# A nanobody against a gammaproteobacterial acyl-CoA thioesterase

Our target is an acyl-CoA thioesterase from Gammaproteobacteria.

Target sequence: MIELEATVEVLVAYHDCDPAGVVWHGNYLRYFDEARCVLLDKINYGYTEMEKAGHVWPVIDANVRYLKAVGFDEKIQVTARLEEYEYRLKLSYQVHNSAGALVTKGMTVQVAVNKETEEMCMGSPRVLFERLGIEYV

Starting nanobody, numbered sequentially along the chain: QVQLQESGGGLVQAGGSLRLSCAVSGITISNYRMYWYRQAPGKQRELVAIITPGGFTYYADSAKGRFTISRDNTKNTVYLQMDNLKPEDTAVYYCNAKNILGDYWGQGTQVTVSS

Here is the predicted structure of the unmutated complex.
Amino acid sequence: MIELEATVEVLVAYHDCDPAGVVWHGNYLRYFDEARCVLLDKINYGYTEMEKAGHVWPVIDANVRYLKAVGFDEKIQVTARLEEYEYRLKLSYQVHNSAGALVTKGMTVQVAVNKETEEMCMGSPRVLFERLGIEYV
Amino acid sequence: QVQLQESGGGLVQAGGSLRLSCAVSGITISNYRMYWYRQAPGKQRELVAIITPGGFTYYADSAKGRFTISRDNTKNTVYLQMDNLKPEDTAVYYCNAKNILGDYWGQGTQVTVSS
């Protein structure tokens, strides 16, 4: 069983907010992307390493559920967690405010695509299992 | 030509503080994820801290609460403030700049914490 997560902290910028004074809903995907990059860096499998291994990993599904609004100048913590890796790369996300309340959650799914052939990989590449410290089956 | 130059290392007593700097030329650091890594003799290099282009920060468990990563885009320089230093923090500390265009490393600066 692999337990892998990463938490990043950000102070919400004024330009992240919509006219109602709260984070524009689309910016949560940017926050998720930042946390995902750090999670992948922890296993030395960030976007640069993916490219060197001959793959790109487009996001094919994303879901966000907004529970409580977040305003300008609020400090939030964004946690990415690895959920699935064998066939797709599925991550879940939780956003907590400074009071520790869950304010937003989400999910993304990425698929490996061979960079040269442009073919979708039926299962995750061997290199992902290696970076996770798991035997390739 | 891209150059990352670490400075600020040295010998310090346990409980002390050091501030590392990474002066960068040849790239604009605001376009890169900036990392601090460290490597003790006989051990694998380990991630210490990250600051992203968007200003998001991450700290390894061993550094959280004691170390602070920051940057000054006008000086094109990244910092690592290290407080409450322990002998276990003894290592060569490396600065790394990474994005889809490049992956650049400094030469490292030695930090030695005596008990």

Every structure here is a computer model, and every effect on binding is predicted from those models, not measured.

## CDR3 and the flanks of CDR2

We begin in the nanobody's CDR3 with I100R, and predicted affinity rises. Ile100 only grazes the target's Thr48 and Glu51, while Arg100 has no steady partner, and the binder's Asp103 loses its salt bridge to target Lys52. The contacts don't explain the gain, but this mutant becomes our incumbent, the design to beat.

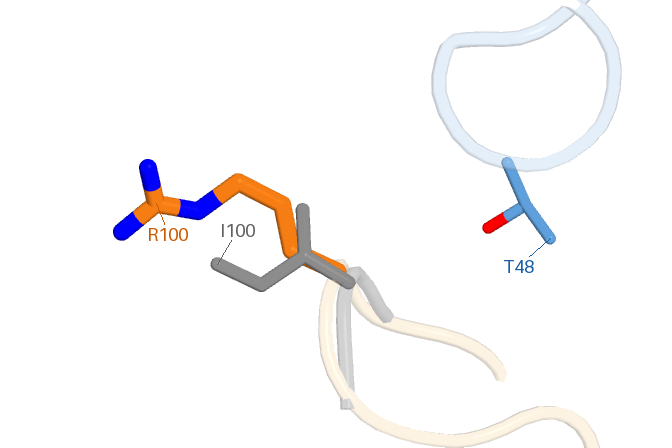
I100R near target Thr48, with the old side chain in gray, the new one in orange and target residues in blue. The close-ups each come from a single predicted structure, whose polar contacts are dashed; the text follows the consensus of the predictions, so the two can differ.

Next come two CDR2 substitutions together, P53I and Y58W, and predicted binding is improved. Ile53 brushes the target's Glu34, where proline had no lasting contact. Trp58 lies against target Val38 and Lys42 just as tyrosine did, perhaps covering more of their nonpolar surface. We can't divide the credit from this mutant alone, and both are carried forward.

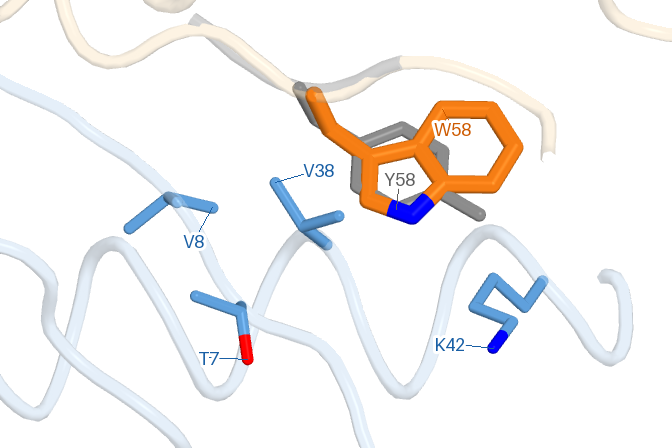
Y58W with target Thr7, Val8, Val38 and Lys42.

Back in CDR3, K98Q is predicted to be harmful. Lys98 forms a salt bridge with the target's Glu49, whereas neutral glutamine merely skims Thr48. The binder's Phe56 picks up target Val78, but that apparently doesn't repay the lost charge pair, so lysine stays.

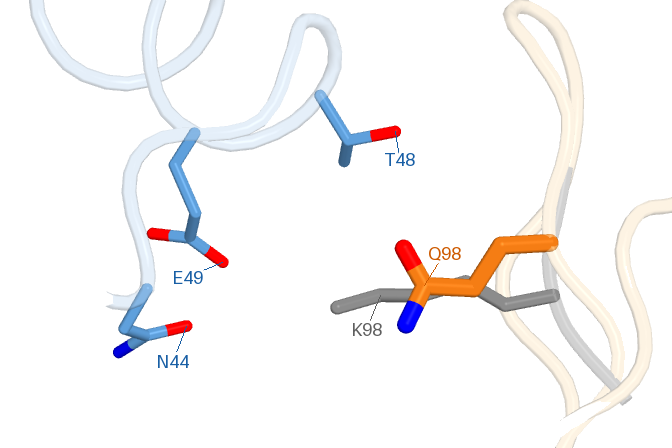
K98Q with target Asn44, Thr48 and Glu49.

## The CDR2 turn

With F56W, predicted affinity falls sharply. Look at what the binder's Phe56 does: it bridges Val8 and Val10 on a target strand and Tyr31 and Glu34 on a helix. With tryptophan there, the nanobody has no reliable placement. The larger ring may simply not fit, and we keep phenylalanine.

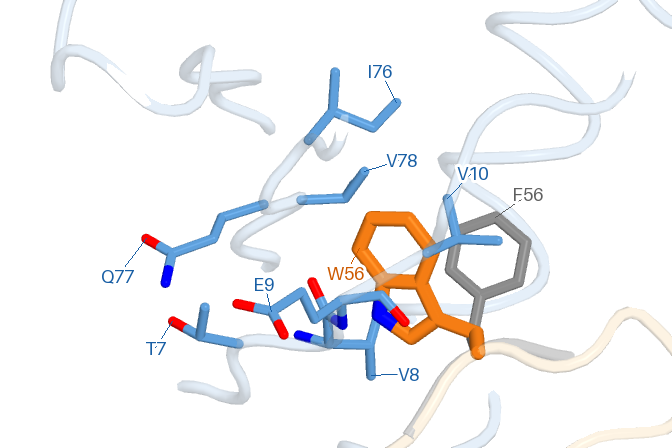
F56W laid onto the incumbent's pose, with target Thr7, Val8, Glu9, Val10, Ile76, Gln77 and Val78.

Two residues away, G54I gives a lower predicted affinity. In the incumbent, the backbone of Gly54 hydrogen-bonds to the target's Glu34. Isoleucine trades that bond for packing against Arg30, Tyr31 and Glu34, while binder Ile50 reaches target Asp41 and binder Asp103 regains Lys52. Despite these additions, glycine is retained, probably because it lets the backbone lie close to the helix.

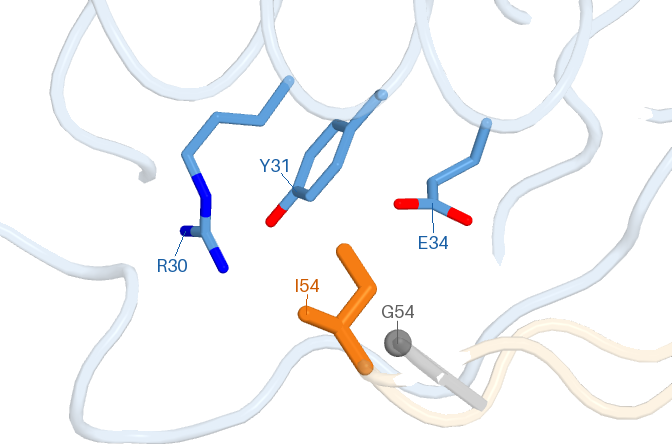
G54I with target Arg30, Tyr31 and Glu34.

Now take F56V, for which predicted binding is reduced. Of phenylalanine's four target partners, valine holds only Val8, and the neighboring Thr57 loses its backbone-to-backbone hydrogen bond with target Glu9. The same Ile50 and Asp103 contacts appear as in the previous mutant, again without rescuing it. Valine seems too short to span strand and helix, and the incumbent stands.

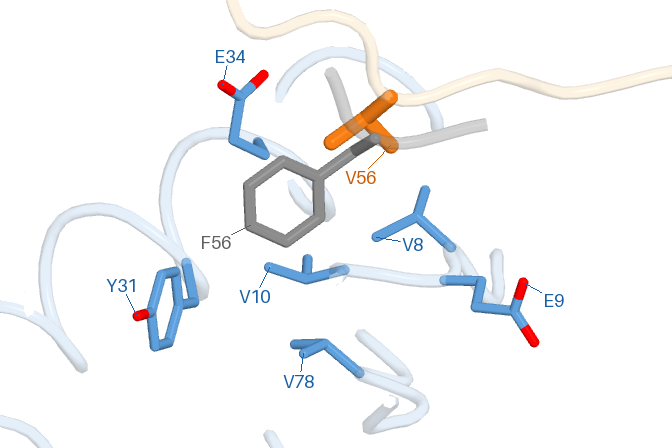
F56V with target Val8, Glu9, Val10, Tyr31, Glu34 and Val78.

## Across the three loops

Over in CDR1, Y35N is predicted to be very harmful. The binder's Tyr35 both rests against and hydrogen-bonds to Asp41 on the target helix, and the asparagine mutant yields no trustworthy complex. Asparagine can make hydrogen bonds too, but it presumably lacks the reach and the ring surface needed here. Tyrosine stays.

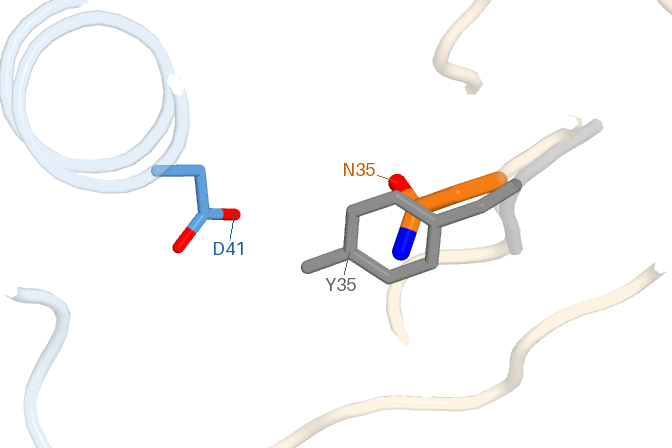
Y35N with target Asp41.

The CDR3 substitution G102N is predicted to be helpful. Glycine has no regular partner, and asparagine makes just a glancing contact with target Thr48, but next door the binder's Leu101 now settles against target Glu51. One possibility is that replacing a flexible glycine steadies the loop. This is our new incumbent.

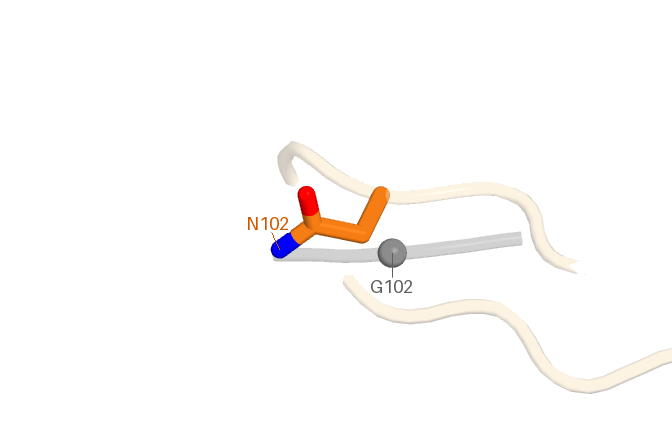
G102N, with no target residue close enough to be drawn.

When we make G54Y in CDR2, predicted affinity is much lower. The ring leans on target Arg30 and Glu34, but glycine's backbone hydrogen bond is gone. So are the salt bridge from binder Arg33 to target Asp41 and the contact between Leu101 and Glu51. Bulk in this turn appears to disturb distant parts of the interface, and we set the mutant aside.

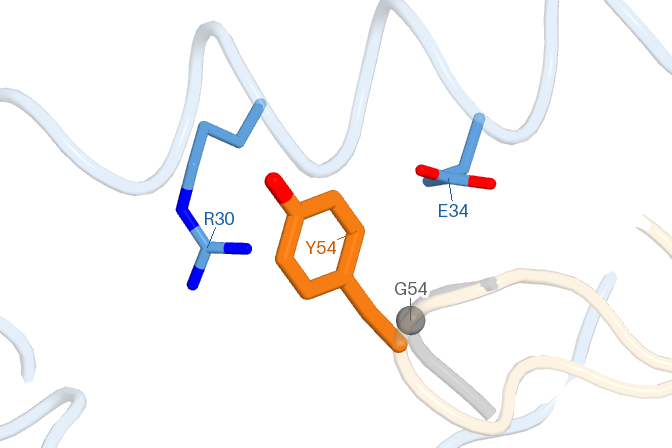
G54Y with target Arg30 and Glu34.

Predicted affinity falls with F56Q. Glutamine packs against target Val8 and Glu9 and hydrogen-bonds to Gln77, giving up Val10, Tyr31 and Glu34, and the whole nanobody shifts. Binder Thr52 now meets Val8, Arg100 pairs with Asp33, and Asp103 hydrogen-bonds to Thr48. The price is the Arg33 salt bridge to Asp41 and the hydrogen bonds from Thr52 and Gly54 to Glu34. This suggests that phenylalanine helps position its neighbors, and we keep it.

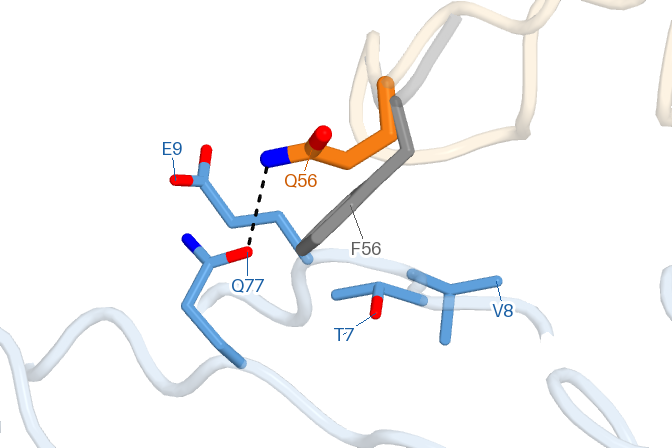
F56Q with target Thr7, Val8, Glu9 and Gln77, the old binder laid onto the new pose.

Combine G54M with K98E, and predicted binding is greatly reduced. The incumbent uses these positions for the backbone bond to target Glu34 and the salt bridge to Glu49, and the mutant has no dependable pose. Methionine could crowd the turn, and glutamate could repel Glu49. We can't separate the two effects, and neither substitution is kept.

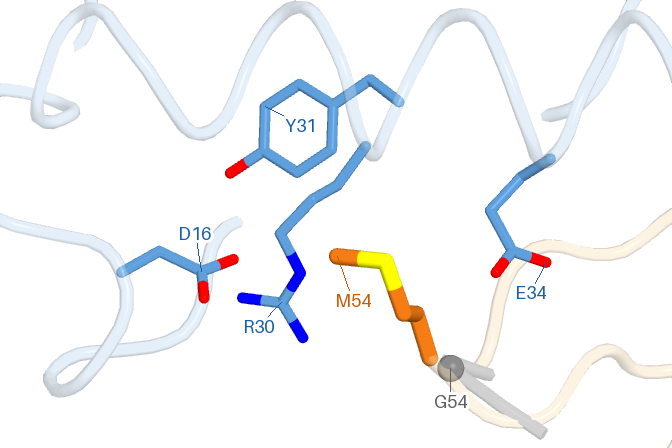
G54M with target Asp16, Arg30, Tyr31 and Glu34.

For L101Q in CDR3, predicted binding is essentially unchanged. Leucine sits against the target's Glu51, and glutamine finds no consistent partner, so that contact seems to be worth little. With nothing gained, the incumbent keeps leucine.

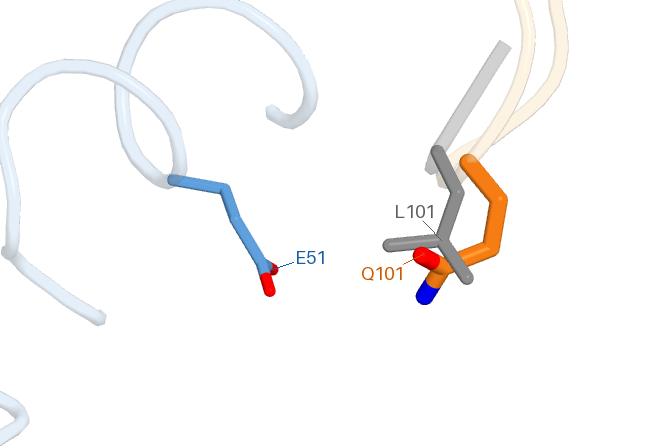
L101Q with target Glu51.

## CDR2 along the target helix

At T52W, predicted affinity falls a long way. The binder's small Thr52 hydrogen-bonds to target Glu34, and with tryptophan no convincing complex emerges. Losing the hydroxyl and adding a large ring beside the helix could both matter. Threonine remains.

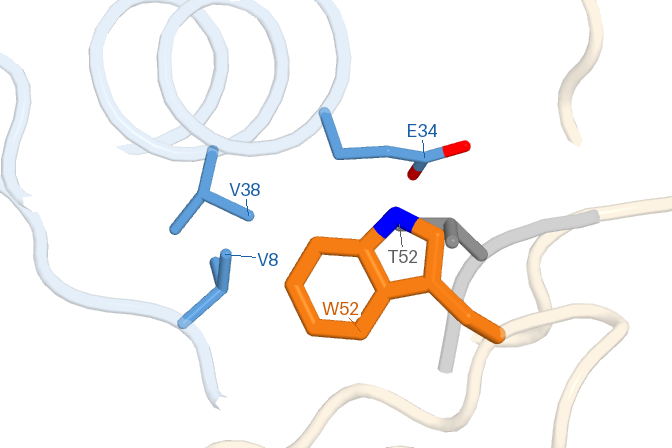
T52W with target Val8, Glu34 and Val38.

W58Y restores the starting residue, and predicted affinity is lower. Either ring contacts target Val38 and Lys42, and the mutant even adds a backbone hydrogen bond from binder Arg100 to target Thr48. This reversal isolates position 58: tryptophan is preferred and stays, plausibly for its broader nonpolar face. Whether Ile53 contributes remains open.

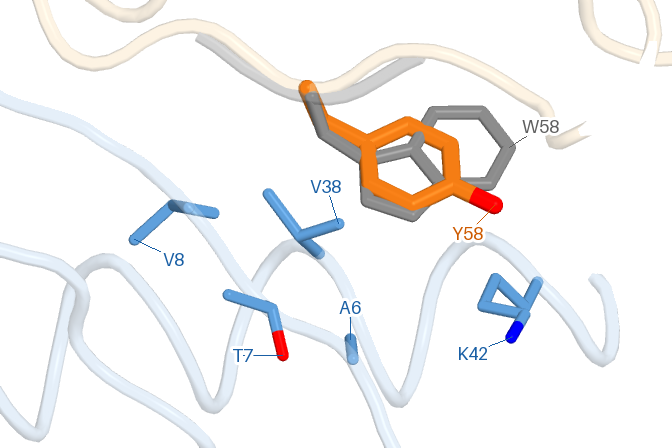
W58Y with target Ala6, Thr7, Val8, Val38 and Lys42.

With I50G, predicted binding is greatly improved. Ile50 presses on target Val38, and glycine makes no steady contact, so we have to look elsewhere. The binder's framework residue Leu47 now meets Lys42, Phe56 adds Glu9, and Lys98 lies against Asp41. Meanwhile CDR3 gives up the Lys98 salt bridge to Glu49, the Asn99 backbone bond to Thr48 and the Leu101 contact with Glu51. Removing the side chain may let the nanobody seat itself better against the helix. This mutant takes over as incumbent.

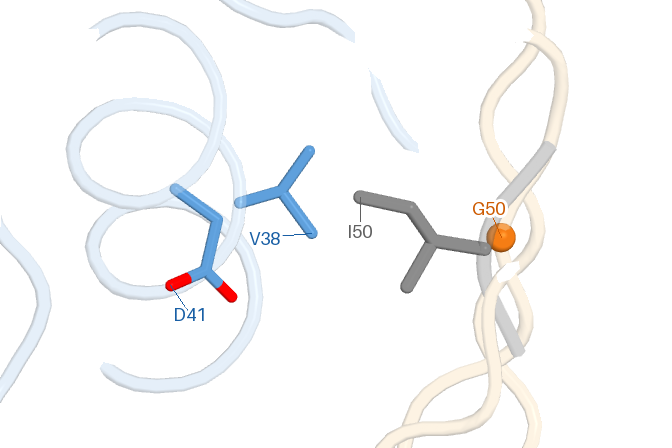
I50G with target Val38 and Asp41.

On that background, F56I is predicted to be strongly harmful. Phenylalanine touches target Val8, Glu9, Val10, Tyr31 and Glu34, but isoleucine reaches only Val8, and binder Thr52 and Gly54 both lose their hydrogen bonds to Glu34. Being hydrophobic is evidently not enough, and the flat ring's shape probably matters. Phenylalanine stays.

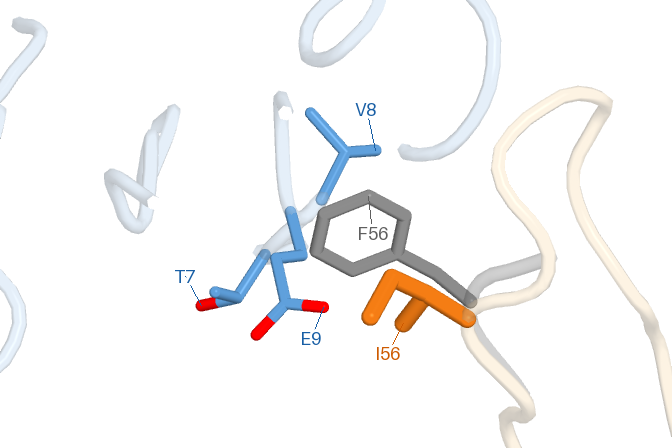
F56I with target Thr7, Val8 and Glu9, the old binder laid onto the new pose.

## The interface as a whole

The best design carries I50G, P53I, Y58W, I100R and G102N. Its interface is modelled with confidence, and its predicted affinity is much higher than that of the starting nanobody.

Its sequence: QVQLQESGGGLVQAGGSLRLSCAVSGITISNYRMYWYRQAPGKQRELVAGITIGGFTWYADSAKGRFTISRDNTKNTVYLQMDNLKPEDTAVYYCNAKNRLNDYWGQGTQVTVSS

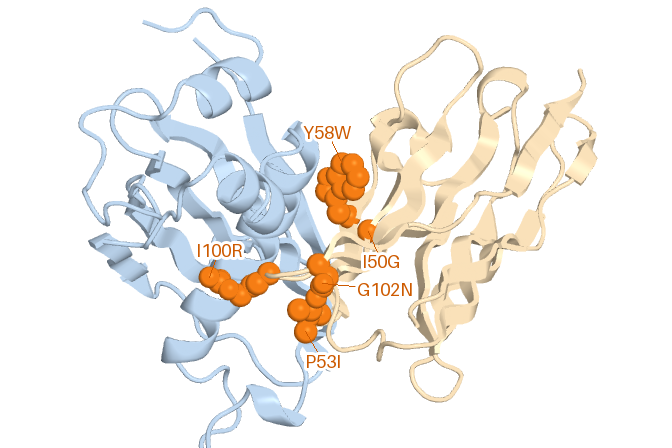
The final complex, with the target in pale blue, the binder in pale orange and side chains that differ from the start as orange spheres.

So what does this target want? The predictions favor a close-fitting CDR2. Phe56 spans the target's strand and helix, beside the backbone bond from Thr57 to Glu9. A small hydroxyl-bearing residue at 52 and glycine at 54 hold target Glu34. Tryptophan at 58 covers Val38 and Lys42, and position 50 does better with no side chain than with isoleucine.

Around target Asp41, the models favor Tyr35 for its ring and hydrogen bond, alongside the positive charge of Arg33 and the packing of Lys98. Lysine beats glutamine at 98, although the best design does without its salt bridge to Glu49. Elsewhere in CDR3, Arg100, which ends up against target Tyr47, and Asn102 are preferred for less clear reasons, and position 101 accepts leucine or glutamine.

The predictions argue against bulk at 52 or 54, shortening Tyr35 to asparagine, and replacing Phe56 with a larger, aliphatic or polar residue. Extra contacts at the edges are not expected to make up for a weakened hold on the target's Glu34 and Asp41.